Shaping an antibody interface with the thioesterase FadM

A phenylalanine on a loop of FadM, a long-chain acyl-CoA thioesterase from Pseudomonadota, lies at the centre of the site considered here. The binder is an antibody Fv, and side chains from both of its domains gather around this one residue. All structures and effects on binding described below come from computation, and none has been measured.

Target sequence: MSSITHHHSIAIEPSDIDFMGHVNNANYLTWVQDAVVAHWQKFAPSEAVAAHLWVALKHEITYRKPAFLEDDVIAEVLLEKVHGARAFYSTVIRRGEEVLAEVQSSWCCIDADTLRPTRLAKDIVARFLGSKD

Starting design: VH: EVQLVQSGAEVKKPGESLKISCKGSGYTFTLPFAGWVRQMPGKGLEWMGIINTSNSDTRYSPSFQGQVTISADKSITTAYLQWSSLKASDTAMYYCARWSVVKGREFYYWGQGTLVTVSS VL: DIVMTQTPLSSPVTLGQPASISCRSSQSLLDIYGSSHLSWLQQRPGQPPRLLIYKASTRASGVPDRFSGSGAGTDFTLKISRVEAEDVGVYYCMQSLQAVRTFGGGTKVEIK

In silico complex, binder last:
């Protein structure tokens, strides 16, 4: 059974490098948010993308290893569960087989018209979670 | 091959301005940092400052803050060190350095030095 | 500023014998990943500095294996297992933990 994991390629620029020679840790947060949004936009129907907004509630980031300018870095994004209006994501930031950071995130789904929390329809959620066919 | 070539020796009088350069060459010149190091006659090395050439973010050692200006022109892969008014105590050898991703993730490339002599 | 203190100031050594240089920092040079941001440089007479060791113990490209670095945090050592004539010069430690970098005072290695 394959999981619905989204691989998001990360572009690292010279301006991202701090004077210790590492990617600035703040950039990891930007990478996570961009990857989660890309995952949503890739697998949700276009009408669902237009009808919903997402607000990040929490990111818990564990920094394992530094990223460097020459690295080919990938964010691997997985929707772990949905409960009510909340979505729970796992993201792994990697360089080849090497884990650079592990991230746990929660997000709130917002109706784009009312600006209130809204439940995501089950058929939309099924697109992201492994389900029995 | 990466190579750093600094501008030639300078003989100046106190109060004169000066801008010296460090030009890089080689096909791997996407290096983010350039730095300047002073060595007074018979003395050790002193770090003056670092610049990220992609965004001009610059950091100076406290003893050089306000004493010199470090700048870069990324279009010609050149870093600069500049004085608005030289002092006799600025007589020294000045080295440029460039940071390397593949050869140490540190200041690996060094220029040949520029001797600056300031005397009346 | 992080102060770097080197000992000895001068190290006269018989050709083929070992040399050992100590460097201490006023603050830990460990980053949050456990890497020590300490470099060793060599300056031969009349030449620009040359990177020997970075991250406390990793030899830079082209540096002979008779050079080795050790230590972590605040105490570091550069060793030359068998000093050769070409090793004459001044050796500097340098911290690169902070943007405001600093050198040690240097250790002159010479053949006696």
């Amino acid at each position: 059974m394959s999981s619905i994991t989204h691989h998001h390629s990360i572009a690292i620029e010279p301006s991202d490098i701090d004077f210790m020679g590492h990617v600035n840790n703040a950039n990891y947060l930007t990478w996570v948010q961009d990857a989660v949004v890309a995952h949503w936009q890739k697998f949700a129907p276009s009408e669902a993308v237009a009808a919903h907004l997402w607000v990040a509630l929490k990111h818990e980031i564990t920094y394992r290893k530094p990223a460097f300018l020459e690295d080919d870095v990938i964010a691997e994004v997985l929707l772990e569960k949905v409960h009510g209006a909340r979505a729970f994501y796992s993201t792994v930031i990697r360089r080849g087989e090497e884990v650079l950071a592990e991230v746990q995130s929660s997000w709130c789904c917002i109706d784009a018209d009312t600006l209130r929390p809204t439940r995501l329809a089950k058929d939309i959620v099924a697109r992201f979670l492994g389900s029995k066919d | 091959e990466v190579q750093l070539v600094q501008s030639g020796a300078e003989v100046k009088k106190p109060g004169e301005s000066l801008k010296i350069s460090c030009k890089g060459s080689g096909y791997t010149f996407t290096l983010p940092f350039a730095g300047w190091v002073r060595q007074m006659p018979g003395k050790g090395l002193e770090w003056m400052g670092i610049i990220n050439t992609s965004n001009s973010d610059t950091r100076y050692s406290p003893s050089f803050q306000g004493q010199v200006t470090i700048s870069a022109d990324k279009s010609i892969t050149t870093a600069y060190l500049q004085w608005s008014s030289l002092k006799a105590s600025d007589t020294a050898m000045y080295y440029c350095a460039r940071w390397s991703v593949v050869k140490g993730r540190e200041f690996y490339y060094w220029g040949q030095g520029t001797l600056v002599t300031v005397s009346s | 500023d992080i102060v770097m203190t080197q000992t000895p100031l001068s190290s006269p050594v018989t050709l083929g014998q070992p040399a050992s240089i100590s460097c201490r920092s006023s603050q830990s040079l460990l980053d949050i990943y456990g890497s020590s941001h300490l470099s060793w440089l060599q300056q031969r007479p009349g030449q620009p500095p040359r990177l020997l060791i970075y991250k406390a113990s990793t030899r830079a490209s082209g540096v002979p294996d008779r050079f080795s670095g050790s230590g972590a945090g605040t105490d570091f050592t550069l060793k030359i297992s068998r000093v050769e004539a070409e090793d004459v010069g001044v050796y500097y430690c340098m911290q690169s933990l902070q943007a405001v970098r600093t050198f040690g005072g240097g250790t002159k290695v010479e053949i006696k």

Residues are numbered sequentially along each chain, without an antibody numbering scheme. The central phenylalanine is target F19, in a loop running from I17 to H22. The site also takes in target P14, S15 and N25, which lie in helices, the strand residue Y63, and a second loop from R64 to D71. Each mutant is made from and compared with the template, meaning the best design so far, which at first is the starting design.

The first mutant is heavy-chain F33→L / light-chain Y33→T. The phenylalanine, in CDR-H1, rests against target I17, D18 and F19. The tyrosine, in CDR-L1, lies against target H22 and Y63 through P66, and hydrogen-bonds to N25. The mutant ranks lower, and the model cannot place it reliably on the target. Both swaps replace a broad ring with a smaller side chain, so lost packing is a likely cause, though their shares cannot be separated.

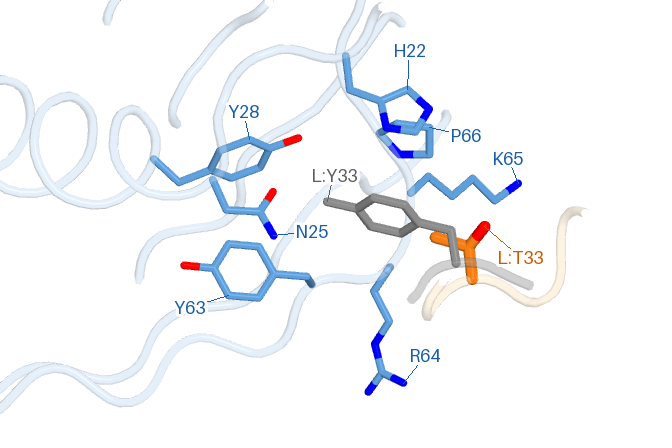
Light-chain Y33→T is overlaid on the template's pose near target H22, N25 and Y63 to P66, with the old side chain gray, the new one orange and target residues blue. Here and below, any dashes link polar atoms that lie close in one sampled model; only those that persist from model to model count as bonds in the text.

In heavy-chain R105→W / light-chain Y33→E, the same tyrosine changes along with a CDR-H3 arginine that touches target F68 and forms a salt bridge with target E70. This is a poorer predicted binder, with no dependable bound structure. Tryptophan cannot keep the salt bridge, and glutamate puts a charge where a ring was packed. Either could account for the decline.

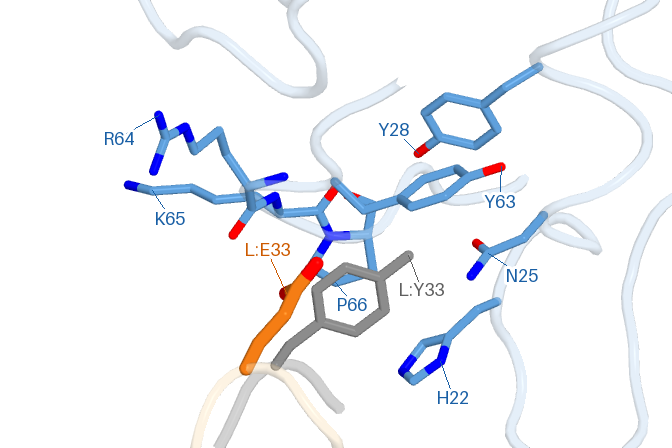
Light-chain Y33→E is overlaid on the template's pose beside target H22, N25 and Y63 to P66.

Light-chain R101→K alters a CDR-L3 residue that donates a hydrogen bond to the backbone of target F19. The ranking is essentially unchanged, and the template keeps its arginine. Lysine makes the same bond, while light-chain L97 gains contact with target M20. Either long, positive donor seems able to do this job.

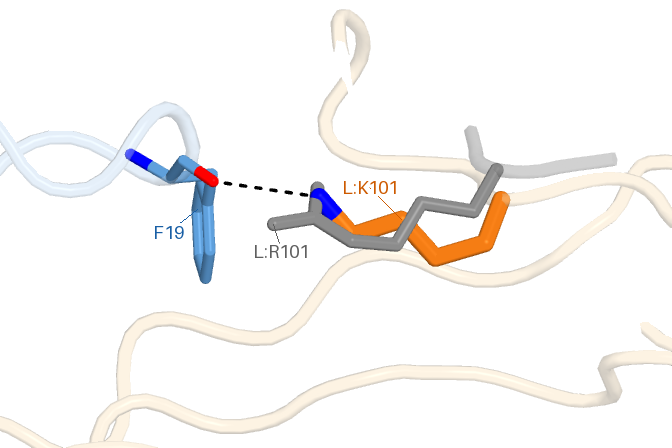
Light-chain R101→K is shown with target F19.

Heavy-chain T30→L / light-chain R101→E changes that donor again, together with a CDR-H1 threonine that only grazes target P14 and L69. The modelled interaction gets weaker, and the antibody's placement becomes uncertain. A charged glutamate cannot donate a hydrogen bond to a backbone carbonyl, which is a plausible explanation, but the leucine may also contribute.

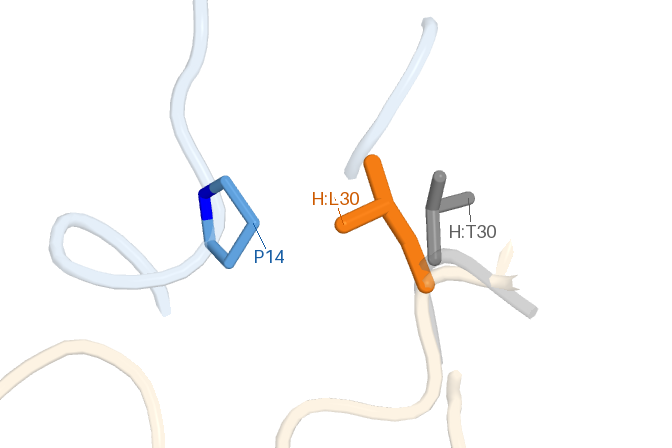
Heavy-chain T30→L is shown near target P14.

Light-chain A99→I replaces a CDR-L3 alanine that sits directly against target F19. By the model, this mutant is far less likely to bind. No trustworthy complex emerges, so the reason must be inferred: the space beside F19 probably accommodates a methyl group but not a larger, branched side chain. Added hydrophobic surface is useful only where there is room for it.

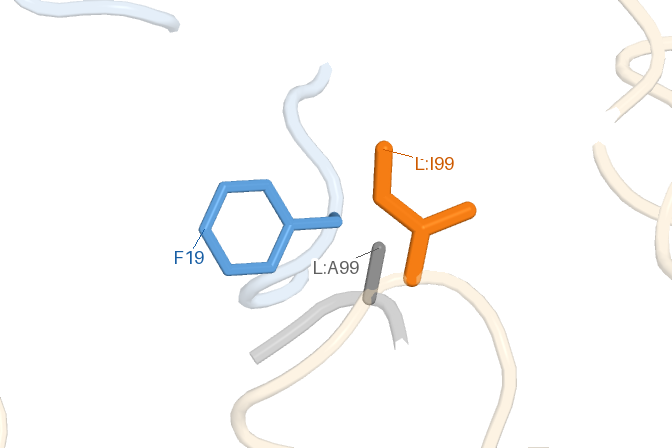
Light-chain A99→I is shown beside target F19.

Heavy-chain I50→M / R59→Y changes two CDR-H2 residues that also border target F19. The pair ranks lower and yields no well-defined arrangement on the target. A flexible methionine and a rigid tyrosine may reshape the wall around F19 unfavorably, but neither is tested alone.

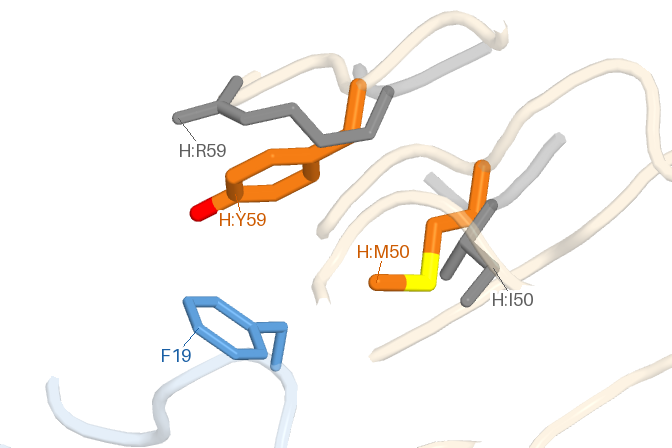
Heavy-chain I50→M / R59→Y is shown around target F19.

In heavy-chain D57→N / W99→R, the aspartate belongs to CDR-H2 and touches target F19, while the CDR-H3 tryptophan lies against target G21. The result is a much poorer predicted binder, for which the model settles on no clear complex. Glycine leaves its backbone open to a flat ring, and a charged arginine may suit that surface badly. An effect of neutralizing the aspartate cannot be excluded.

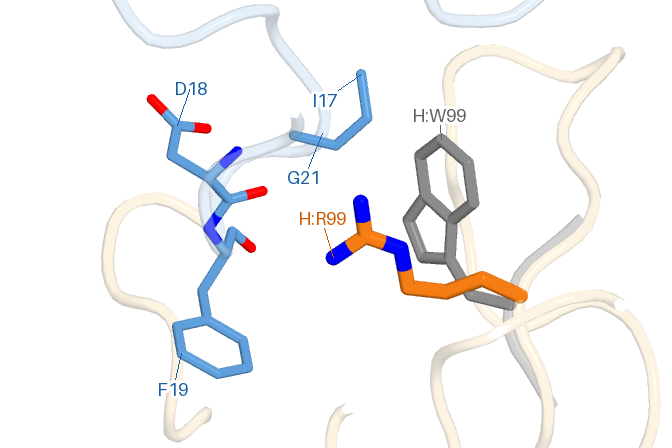
Heavy-chain W99→R is overlaid on the template's pose near target I17, D18, F19 and G21.

Light-chain I32→M changes the neighbor of the CDR-L1 tyrosine, an isoleucine in only marginal contact with target N25. The modelled interaction gets stronger, and this mutant becomes the template. Methionine now meets target Y63. Its longer, unbranched chain probably reaches a ring that isoleucine cannot, and its polarizable sulfur is generally a good partner for aromatic groups.

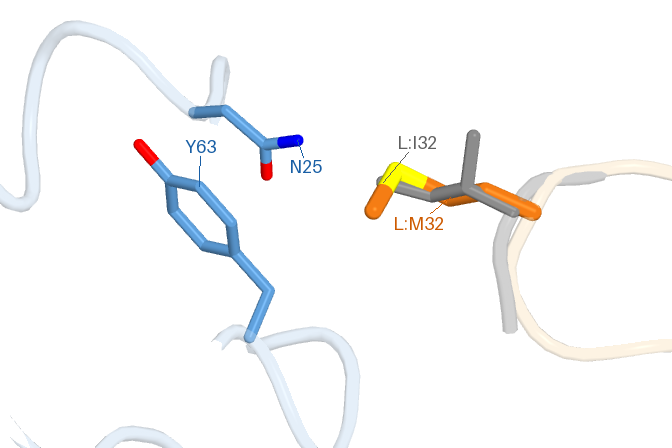
Light-chain I32→M is shown with target N25 and Y63.

Heavy-chain F33→H exchanges the ring that covers target I17, D18 and F19. It ranks lower than the new template. Histidine keeps the contacts with I17 and F19 but loses D18, although heavy-chain N52 gains a hydrogen bond to the backbone of target I17. The smaller, more polar ring appears to cover this loop less well.

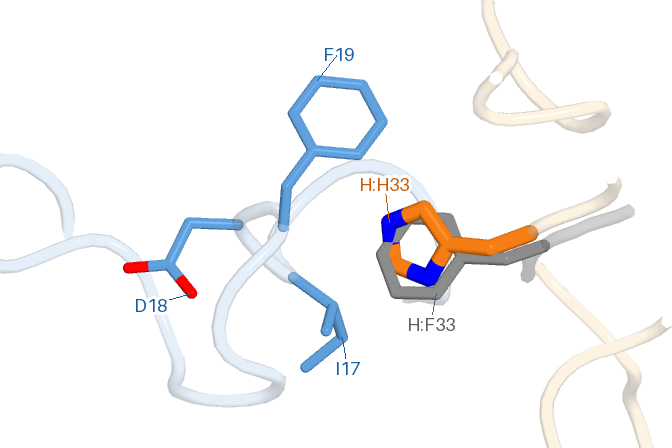
Heavy-chain F33→H is shown against target I17, D18 and F19.

Light-chain M32→D replaces the methionine that reaches target Y63. The modelled interaction becomes much weaker, and no reliable binding geometry remains. Aspartate is short and charged, so it probably gives up the contact with the ring and is costly to strip of water as well.

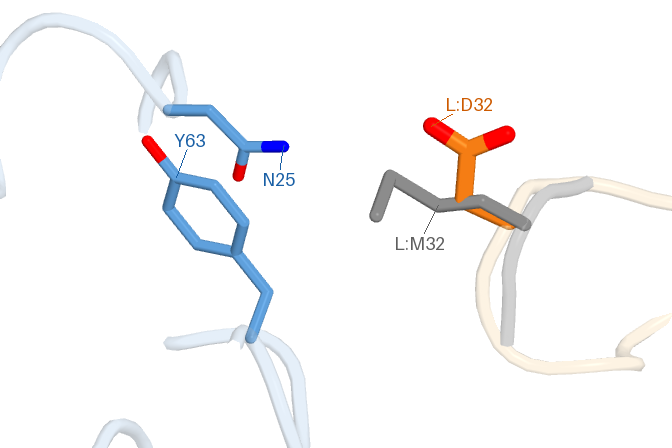
Light-chain M32→D is shown with target N25 and Y63.

Heavy-chain F33→M / light-chain H37→S alters the phenylalanine over target I17 to F19 and a CDR-L1 histidine that leans on target M20. The model makes this mutant less likely to bind. Methionine touches the same residues as phenylalanine, and heavy-chain N52 again bonds to the backbone of target I17, but serine makes no lasting contact. Leaving M20 less covered may be the cost, or methionine may be an imperfect substitute for a flat ring.

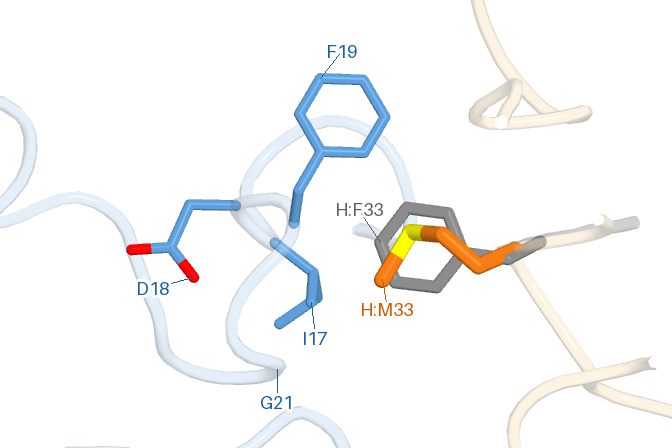
Heavy-chain F33→M is shown with target I17, D18, F19 and G21.

Light-chain M32→L tries another hydrophobic residue at the position facing target Y63. It is a poorer predicted binder, and leucine has no persistent contact with the target. Since isoleucine, leucine and aspartate all fall below methionine, the position seems to need reach and flexibility as well as nonpolar character.

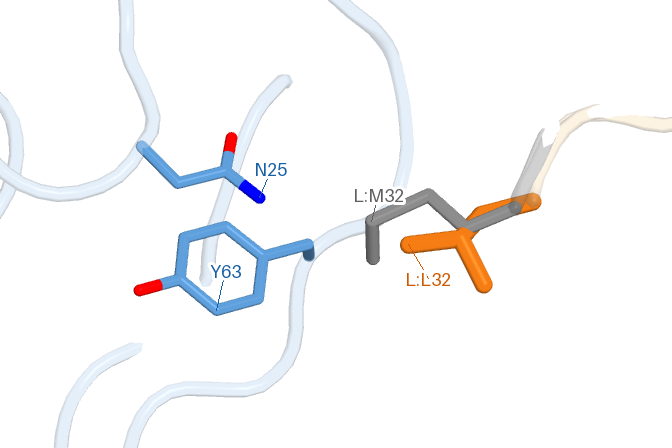
Light-chain M32→L is shown with target N25 and Y63.

Light-chain Y33→N / L97→K replaces the tyrosine, which in this template contacts target H22 and R64 to P66 and bonds to N25, and a CDR-L3 leucine that just brushes target M20. The mutant ranks far lower and cannot be positioned with confidence. Asparagine is probably too small to span the tyrosine's patch, and lysine brings a charge near a nonpolar side chain. Both may matter.

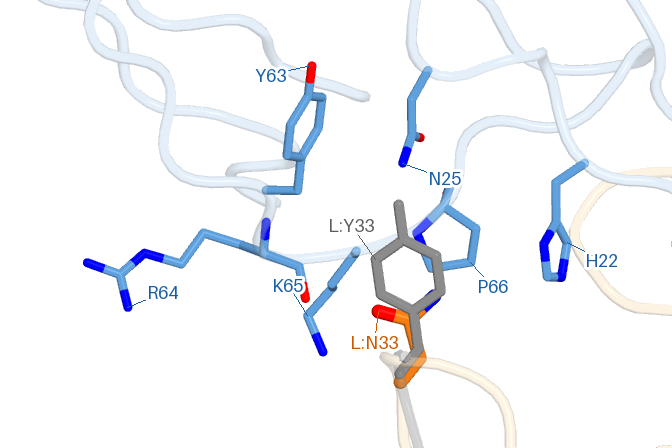
Light-chain Y33→N is overlaid on the template's pose beside target H22, N25 and Y63 to P66.

Heavy-chain P32→I changes a CDR-H1 proline that scarcely reaches target P14 and L69. This is a better predicted binder and becomes the template, carrying light-chain M32 with it. Isoleucine settles against target P14, I17 and L69. These residues form a nonpolar patch from separate parts of the sequence, and the larger aliphatic side chain likely fills space that proline leaves open.

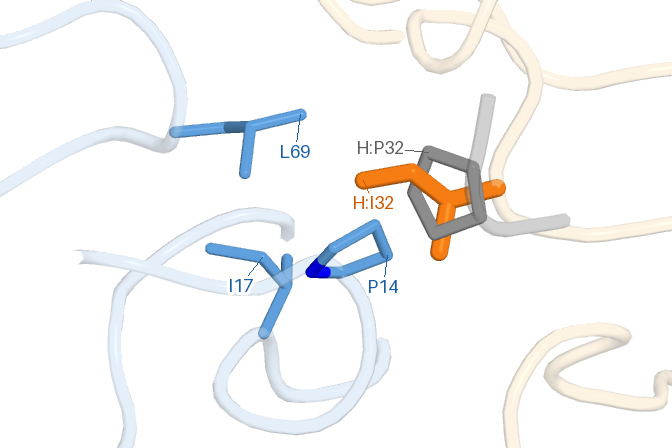
Heavy-chain P32→I is shown with target P14, I17 and L69.

Heavy-chain I50→M / S54→N revisits the isoleucine beside target F19 and changes a CDR-H2 serine that touches target P14 and hydrogen-bonds to the backbone of S15. Binding is far less likely, by the model. Methionine still meets F19 and asparagine still meets P14, but the bond to S15 is gone. Heavy-chain N52 also loses its bond to the target P14 backbone, and heavy-chain I32 loses target L69, while heavy-chain V101 gains target I17. The pattern suggests a shift in how the heavy-chain loops sit. Both mutants containing I50→M rank lower, yet neither isolates it.

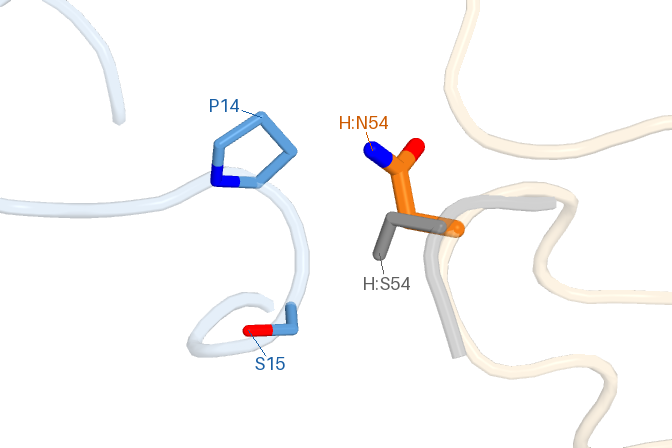
Heavy-chain S54→N is shown beside target P14 and S15.

In heavy-chain N52→H / K103→R, the CDR-H2 asparagine bonds to the backbone of target P14 and touches F19, whereas the CDR-H3 lysine has no stable partner on the target. The mutant ranks higher, and both swaps enter the template. Histidine stays against F19 and hydrogen-bonds to the backbone of target I17. Arginine lies along target E70 and forms a salt bridge with it, while its own backbone bonds to that of target L69.

Neighboring contacts rearrange too. Heavy-chain V101 trades target L69 for G21 and F68, and heavy-chain V102 reaches target E70. Heavy-chain N55 and W99 lose target S15 and G21, respectively. Closer engagement of the second target loop is an attractive explanation, but the histidine could be just as responsible.

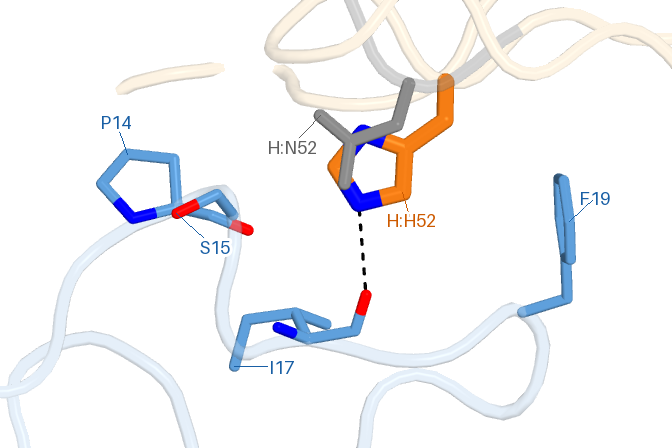
Heavy-chain N52→H is shown with target P14, S15, I17 and F19.

Heavy-chain F33→K puts lysine in place of the ring that lies on target I17, D18 and F19. The modelled interaction gets far weaker, leaving no credible bound structure, and the template stands. Although target D18 offers an opposite charge, its neighbors are hydrophobic, and burying an amine between them probably costs more than an ion pair could return.

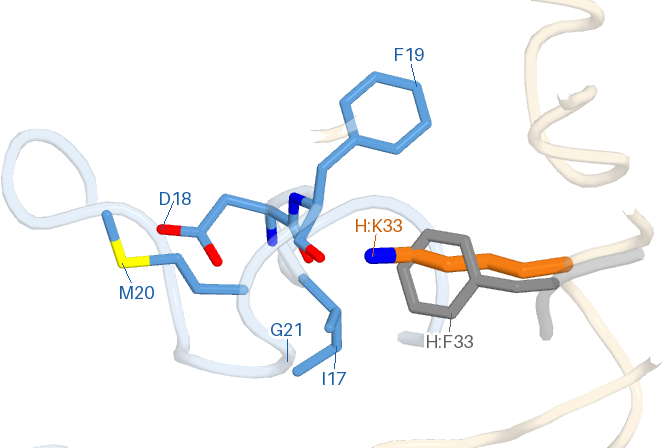
Heavy-chain F33→K is overlaid on the template's pose beside target I17 through G21.

The best design overall is light-chain I32→M / heavy-chain P32→I / heavy-chain N52→H / heavy-chain K103→R. It ranks far higher than the starting design, although the model is only moderately confident of its interface.

Final design: VH: EVQLVQSGAEVKKPGESLKISCKGSGYTFTLIFAGWVRQMPGKGLEWMGIIHTSNSDTRYSPSFQGQVTISADKSITTAYLQWSSLKASDTAMYYCARWSVVRGREFYYWGQGTLVTVSS VL: DIVMTQTPLSSPVTLGQPASISCRSSQSLLDMYGSSHLSWLQQRPGQPPRLLIYKASTRASGVPDRFSGSGAGTDFTLKISRVEAEDVGVYYCMQSLQAVRTFGGGTKVEIK

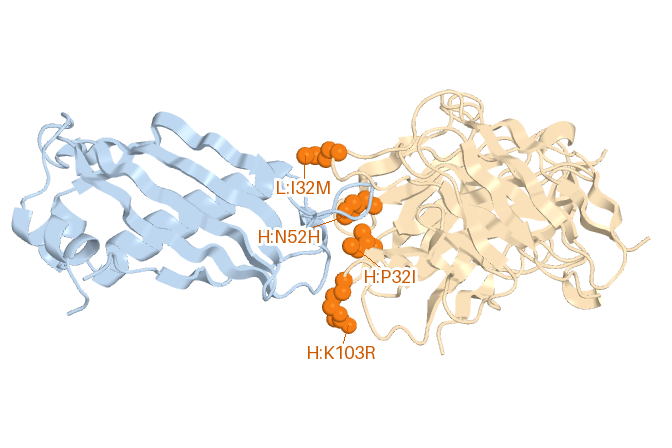
The whole final complex is shown with the target pale blue, the binder pale orange and the side chains that differ from the start as orange spheres.

Against FadM, the predictions favor a close enclosure of target F19, built from heavy-chain F33, I50, H52, D57 and R59 and a small residue at light-chain 99. Phenylalanine is the preferred side chain among those tried at heavy-chain 33. The exposed backbone of this target loop suits hydrogen-bond donors such as heavy-chain H52, and in the starting design arginine and lysine serve about equally at light-chain 101. Next door, light-chain H37 and L97 cover target M20.

Around that core, the predictions favor side chains that reach surface otherwise left unused: isoleucine at heavy-chain 32 for target P14, I17 and L69, methionine at light-chain 32 for target Y63, and arginine at heavy-chain 103, tested only with heavy-chain H52, for target E70. They also favor keeping light-chain Y33 across target H22, N25 and Y63 to P66, though it is only ever changed alongside another residue. They argue against bulk at light-chain 99, a polar or charged residue at heavy-chain 33, and a short or branched one at light-chain 32. Less directly, the paired swaps caution against a negative charge at light-chain 101, a positive one at heavy-chain 99, and disturbing heavy-chain I50 and S54.